Designing a minibinder against a PRELI/MSF1 domain-containing protein

This site mixes tryptophan, proline and aliphatic side chains with lysines and aspartates, so a binder must cover greasy surface while accommodating charges of both signs. The target is a PRELI/MSF1 domain-containing protein from the Colletotrichum gloeosporioides species complex, possibly just one domain of it.

Target sequence: MKVFSNAVTFEYSWEEVSTANWRKYCPWNDKSSHVVAVDTLARSVDPATGILRTERLITCKQSPPDWLKPIFGDGSNSQVFETSYVDSANKTVTMVSQNLTLTNLVSVQETVVYKPISAHKTLFAQEAQITALCGGWQKIKNKIEDTLVTRFSDNAIKGKEGFETVLAMSRRAFECERQQGSMREGMAA

Starting design, a helical minibinder of 67 residues: MTAMEFFLKFRESYEFKDEEDRKYFDNVENLLKDIADYSEEKQFNFLYFVFTRSKRKDAYLKFKREQ

Here is the predicted structure of the unmutated complex.
């Protein structure tokens, strides 16, 4: 088993980040092009806590590197089950993901948390646990785990860039609406 | 016969359709070299695993029966 960990500070409020997080799979975010479908399977609110729980099936199209194709086969779509918890009272978003495909070969569990640091800063914390499960060939399992950790690292860099673009666009759109609203209020007075 | 000798005989007997077949066999050979210090049983189990999970399964099983 190998663990990937990453932490990033976004110069945006928790409200901005949590709102933008629902839009990260939008077609104009080119850093998520490997995601080909997102299906919401269930959504509920816990009446005691107000926590919004959302279950999603995420379909990805990522080919394994050529040297791993004997292990993983010819690249079919992979599927990931994601459960998200939005706790507005405590300003926390938690997302837990698990692979549903190739489970006899690899187990990948990812946890992502968004928490406020301040009124204008949000912590993004990410951890992935990667376990190669195929055969008794420890040297090959180590190479698989190392390769997947590198992929998480590369995807984290691209993901941060793409999400910052989403955040910047969301902020510009909000500022435009606020100025338009202020102009209308002035005109009405 | 060793797992590597078995693999090389199978490779020689296999009719490649395209470059993807050549890459697949090259990649299996390299992975087999990584575990060359393992028992022959483990090396044969590896060959069984990778070929029975590919579209080359029927050819592999036929070749194995004929040995």
């Amino acid at each position: 088993m190998k663990v990937f960990s990453n932490a990033v500070t976004f110069e945006y409020s928790w409200e901005e980040v949590s709102t933008a997080n629902w839009r990260k799979y939008c077609p104009w975010n080119d850093k998520s092009s490997h995601v080909v479908a997102v299906d919401t399977l269930a959504r509920s609110v816990d009446p005691a806590t107000g926590i919004l729980r959302t279950e999603r099936l995420i379909t990805c199209k990522q080919s394994p590197p050529d040297w791993l194709k004997p292990i993983f086969g010819d690249g079919s779509n992979s599927q990931v089950f994601e459960t998200s918890y939005v706790d507005s009272a405590n300003k926390t978003v938690t997302m837990v993901s698990q692979n549903l495909t190739l489970t006899n070969l690899v187990s990948v569990q990812e946890t992502v948390v968004y928490k406020p640091i301040s009124a204008h800063k949000t912590l993004f914390a990410q951890e992935a646990q990667i376990t190669a499960l195929c055969g008794g060939w420890q040297k090959i399992k180590n190479k698989i785990e190392d390769t997947l950790v590198t992929r998480f690292s590369d995807n984290a860099i691209k993901g941060k860039e793409g999400f910052e673009t989403v955040l910047a666009m969301s902020r510009r759109a909000f500022e435009c609406e606020r100025q338009q609203g202020s102009m209308r209020e002035g005109m009405a007075a | 016969m060793t797992a590597m000798e078995f693999f090389l005989k199978f490779r020689e007997s296999y009719e490649f359709k395209d470059e993807e077949d050549r890459k697949y066999f090259d990649n299996v050979e390299n992975l087999l070299k990584d575990i060359a210090d393992y028992s022959e049983e483990k090396q044969f189990n590896f060959l069984y695993f990778v070929f029975t999970r590919s579209k080359r399964k029927d050819a592999y099983l036929k070749f194995k029966r004929e040995q």

All structures and outcomes here come from a structure prediction model rather than measurement, and real binding may differ. Each round makes substitutions in the binder's parent sequence, the best design so far, and is compared with it.

1. Problem: How does V28T/F46M, in helices 2 and 3, fare? Solution: It scores far below the parent sequence and is dropped. Binder V28 rests on target P70, and F46 on target W137 and I140, but the variant cannot be placed reliably. Poorer hydrophobic packing is plausible, though neither substitution can be singled out.

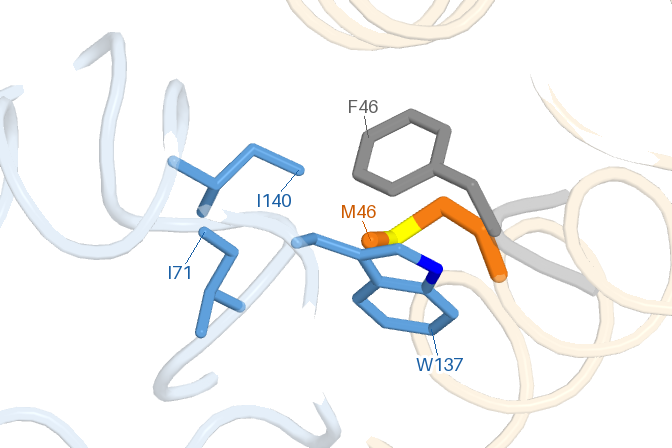
F46M is shown with target I71, W137 and I140, with the old side chain gray, the new one orange and target residues blue. Dashes in these pictures mark polar contacts in a single prediction; some don't hold up in repeat predictions, and the text doesn't count them.

2. Problem: What follows from R53V in helix 3? Solution: The variant scores far below the parent sequence, so arginine stays. Binder R53 hydrogen-bonds to the backbone of target I71 and lies against target L105; with valine, no dependable complex emerges. Valine's short side chain cannot donate that bond, which may explain the loss.

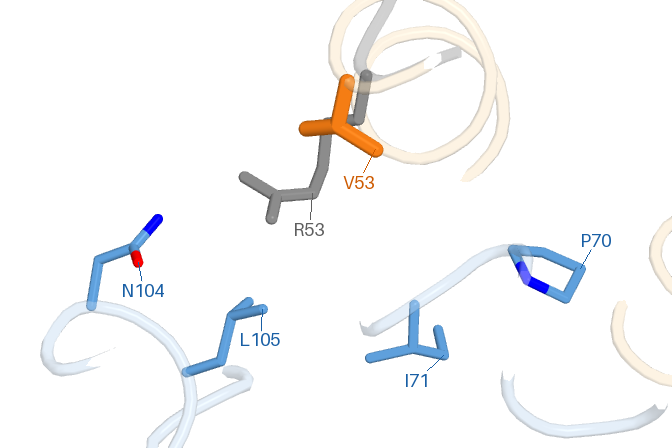
R53V is shown with target P70, I71, N104 and L105.

3. Problem: Where does N27Q, in helix 2, score? Solution: Below the parent sequence, which stands. Both amides hydrogen-bond to the backbone of target D66 and touch target W67 and P70, and glutamine also leans on D66. These contacts do not explain the decline.

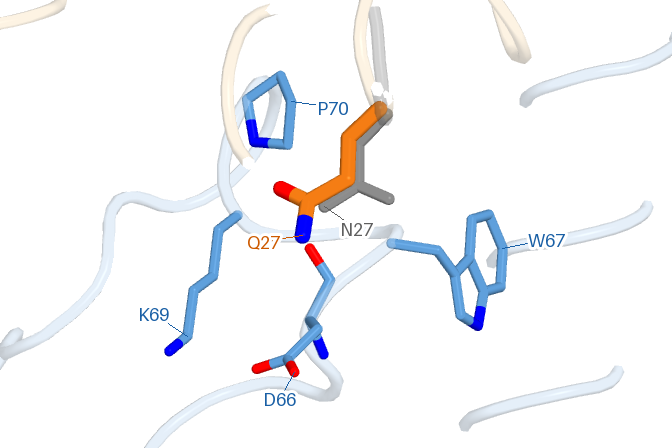
N27Q appears beside target D66, W67, K69 and P70.

4. Problem: How does N27T compare at the same position? Solution: It also scores below the parent sequence and is discarded. Threonine still meets target W67 and P70, but the bond to D66 disappears, and binder L31 loses contact with P70. Together, the two rounds suggest that this position prefers an amide of asparagine's length.

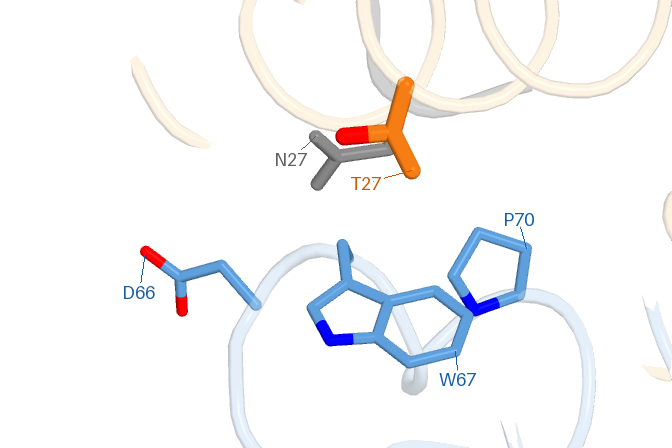
N27T appears beside target D66, W67 and P70.

5. Problem: What happens with F49I/R53M in helix 3? Solution: The pair scores far below the parent sequence and is rejected. Binder F49 nestles among target I71, L105, C134 and W137, while R53 bonds to the target backbone. The variant has no trustworthy placement, and losing the ring, the hydrogen bond donor or both could be responsible.

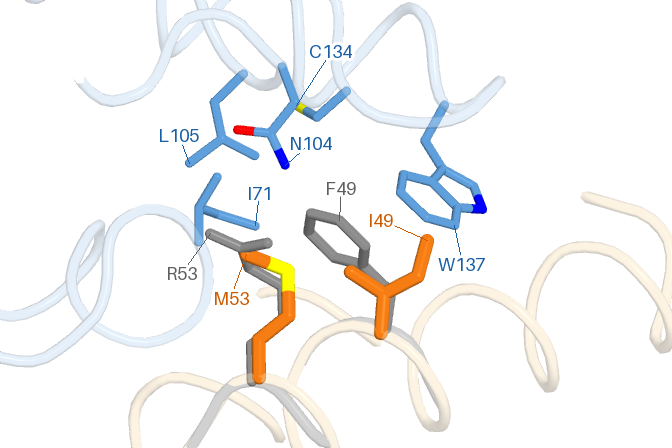
F49I/R53M is overlaid on the earlier design's pose, with target I71, N104, L105, C134 and W137.

6. Problem: What is the effect of N45E in helix 3? Solution: It scores above the parent sequence and is carried forward. Old and new side chains alike only graze target W137, so the contacts offer no explanation. The added negative charge might complement the target's lysines from a distance.

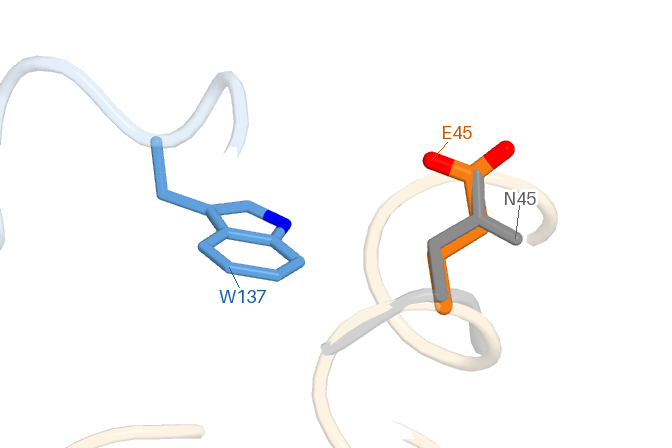
N45E is shown with target W137.

7. Problem: How does I35V/V50A, in helices 2 and 3, compare? Solution: It scores below the parent sequence and is set aside. Binder V35 keeps isoleucine's contacts with target W137 and I140, but A50 scarcely reaches target P70, where valine rested. Elsewhere, binder Y24 and D34 gain packing against target K69 and K143 respectively, while binder Y38 loses its packing against K139. The smaller side chains probably fill the interface less well, though their effects cannot be separated.

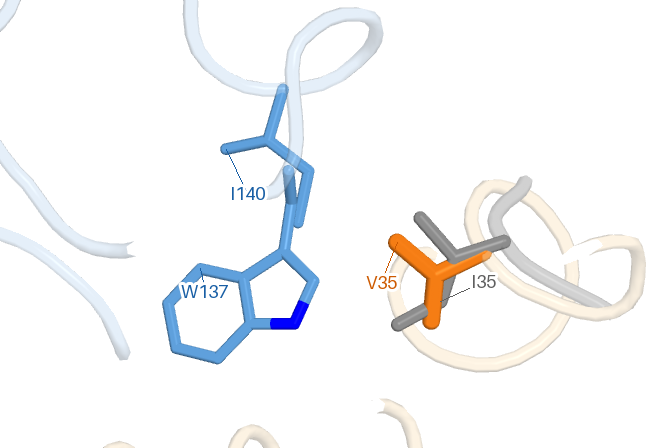
I35V is drawn with target W137 and I140.

8. Problem: What does Q43L do in helix 3? Solution: This design scores below the parent sequence, so glutamine remains. Neither residue makes a lasting contact with the target, and the interface leaves the result unexplained.

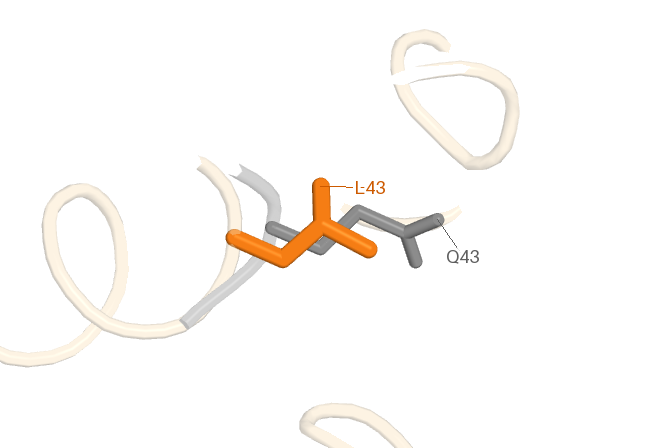
Q43L is shown with no target residue near enough to draw.

9. Problem: Where does F46W, in helix 3, score? Solution: Far below the parent sequence, which is retained. Tryptophan keeps the contacts with target W137 and I140 and adds I71, but the backbone hydrogen bond from binder K42 to W137 is lost. The larger ring may disturb the fit around W137.

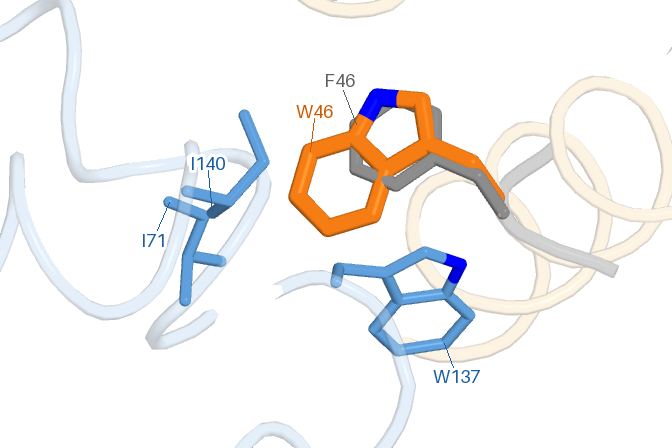
F46W appears with target I71, W137 and I140.

10. Problem: How does F10L/D34E, in helices 1 and 2, fare? Solution: The pair scores above the parent sequence, and both substitutions join N45E. Binder position 10 has no persistent target contact before or after. Binder D34 forms a salt bridge with target K143, whereas E34 lies against that lysine. Glutamate's extra length may suit it, but neither substitution is tested alone.

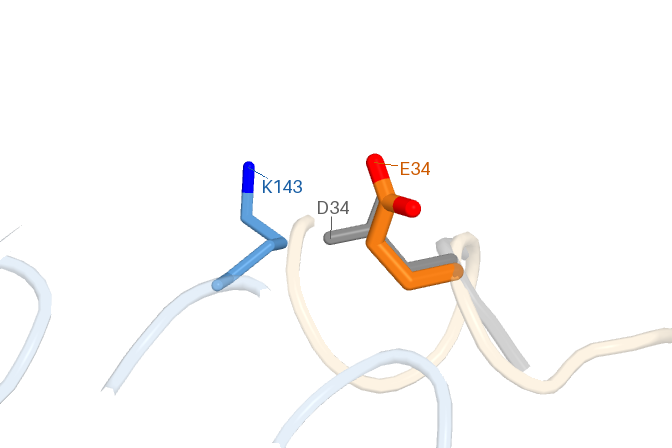
D34E is shown with target K143.

11. Problem: What follows from Y38D, in the loop between helices 2 and 3? Solution: It scores above the parent sequence and is kept. Binder Y38 lies against target W137 and K139 and hydrogen-bonds to the backbone of Q138 and K139, while aspartate merely brushes W137. Lost contacts do not explain the gain, although an acid may suit the region around K139.

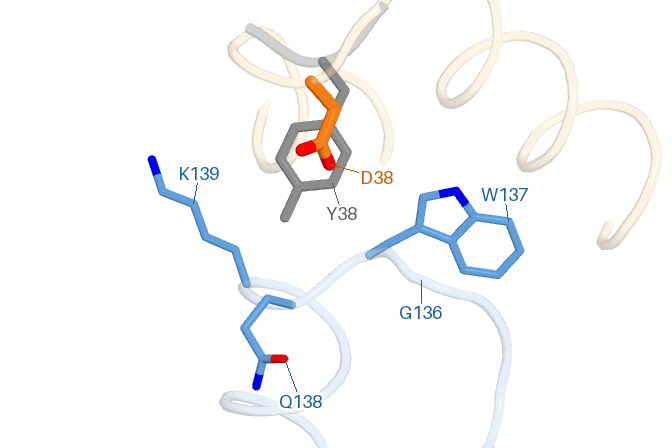
Y38D is drawn with target G136, W137, Q138 and K139.

12. Problem: What happens with I35M/F46L, in helices 2 and 3? Solution: The variant scores far below the parent sequence and is dropped. Both positions still meet target W137 and I140, but L46 lacks the contact with target I71 that F46 makes in the current parent sequence. Binder K42 also loses its backbone bond to W137. Shape seems to matter beyond hydrophobicity, though either substitution could be the cause.

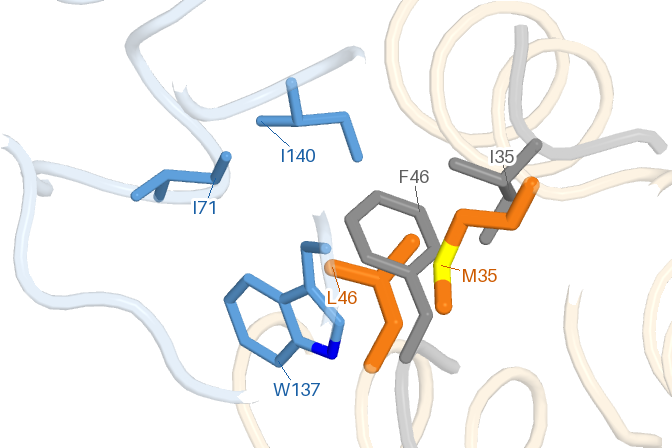
I35M/F46L appears with target I71, W137 and I140.

13. Problem: How does F46R, in helix 3, compare? Solution: Arginine scores far below the parent sequence, and phenylalanine stays. The ring sits among target I71, W137 and I140, whereas the variant finds no convincing docked position. Burying a charge in this nonpolar patch is probably costly.

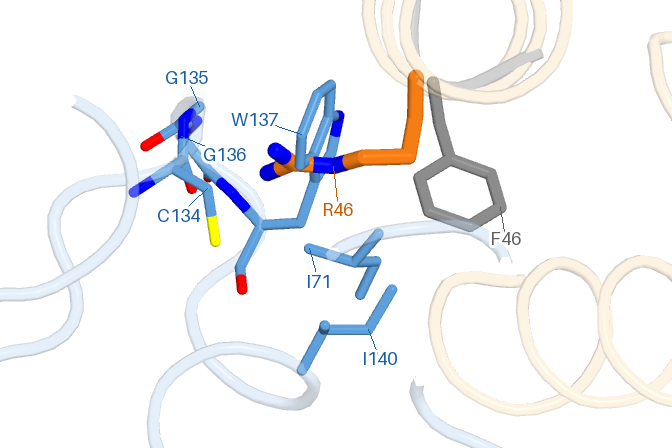
F46R is overlaid on the earlier design's pose, with target residues including I71, W137 and I140.

14. Problem: What is the effect of V28D in helix 2? Solution: It scores far below the parent sequence and is discarded. Aspartate touches target P70 as valine does, but binder Y24 and L31 both lose that proline. Y24 instead meets target K69 and hydrogen-bonds to target D74. A carboxylate against the proline ring likely unsettles the surrounding packing.

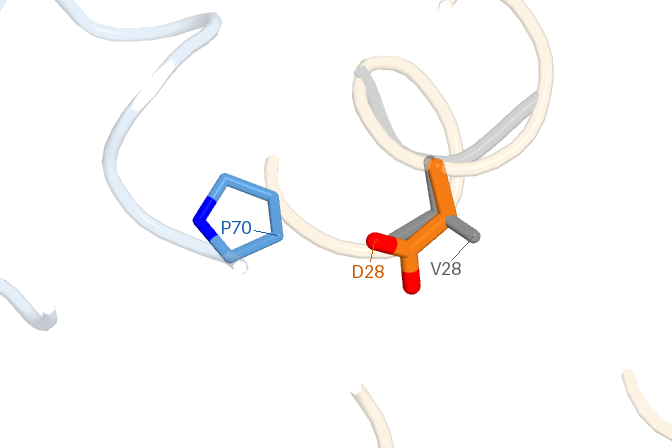
V28D is shown with target P70.

15. Problem: Where does D37Q/R53I, in the loop and helix 3, score? Solution: Far below the parent sequence, which stands. Binder D37's salt bridge with target K139 dwindles to a glancing contact. Binder I53 only skims target P70, I71 and G73, without arginine's backbone bond to I71 or its packing against L105. Round 2 suggests that losing arginine could suffice, but D37Q may contribute.

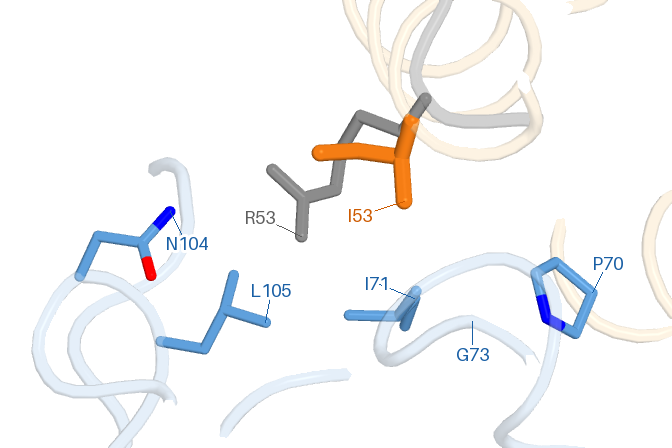
R53I is drawn with target P70, I71, G73, N104 and L105.

16. Problem: What does D38E do in the loop? Solution: It scores about level with the parent sequence, so aspartate is retained. Binder D38 grazes target W137, and E38 lightly touches G136, W137 and Q138. With so little contact, the acid's length appears unimportant.

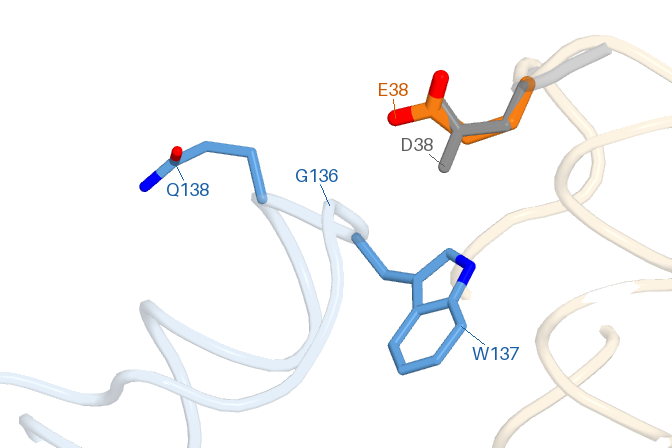
D38E appears beside target G136, W137 and Q138.

The best design overall comes from round 11 and carries F10L/D34E/Y38D/N45E. It scores far above the starting design, and its interface is predicted with confidence.

Final sequence: MTAMEFFLKLRESYEFKDEEDRKYFDNVENLLKEIADDSEEKQFEFLYFVFTRSKRKDAYLKFKREQ

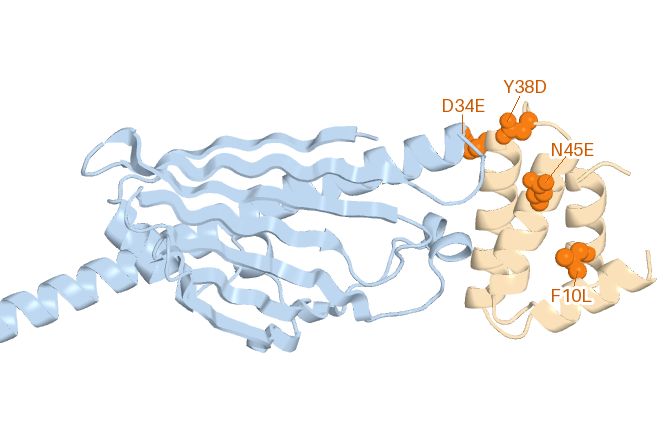
The whole final complex shows the target in pale blue and the binder in pale orange, with the F10L/D34E/Y38D/N45E side chains as orange spheres.

The predictions favor a closely fitted nonpolar core on binder helices 2 and 3. Y24, V28, L31 and V50 cover target P70, I35 and F46 meet target W137 and I140, and F49 spans target I71, L105 and W137. Single substitutions support phenylalanine at 46 over tryptophan or arginine, and valine at 28 over aspartate. Evidence for I35, F49 and V50 comes only from paired substitutions, while Y24 and L31 are untested.

Around that core, the predictions favor asparagine at binder position 27 and arginine at 53, which hydrogen-bond to the backbone of target D66 and I71 respectively. The backbone bond from binder K42 to target W137 also appears worth preserving. Acids seem to suit the rim: in the final model, binder E34 and D37 form salt bridges with target K143 and K139, though neither is tested alone. Glutamate at 45 and either acid at 38 are favored despite minimal contact.

The predictions argue against putting charge into the core, resizing its side chains, replacing N27 or R53, and placing leucine at 43. They also caution against judging by contacts alone, since a variant can gain contacts and score below its parent sequence, or shed them and score above it.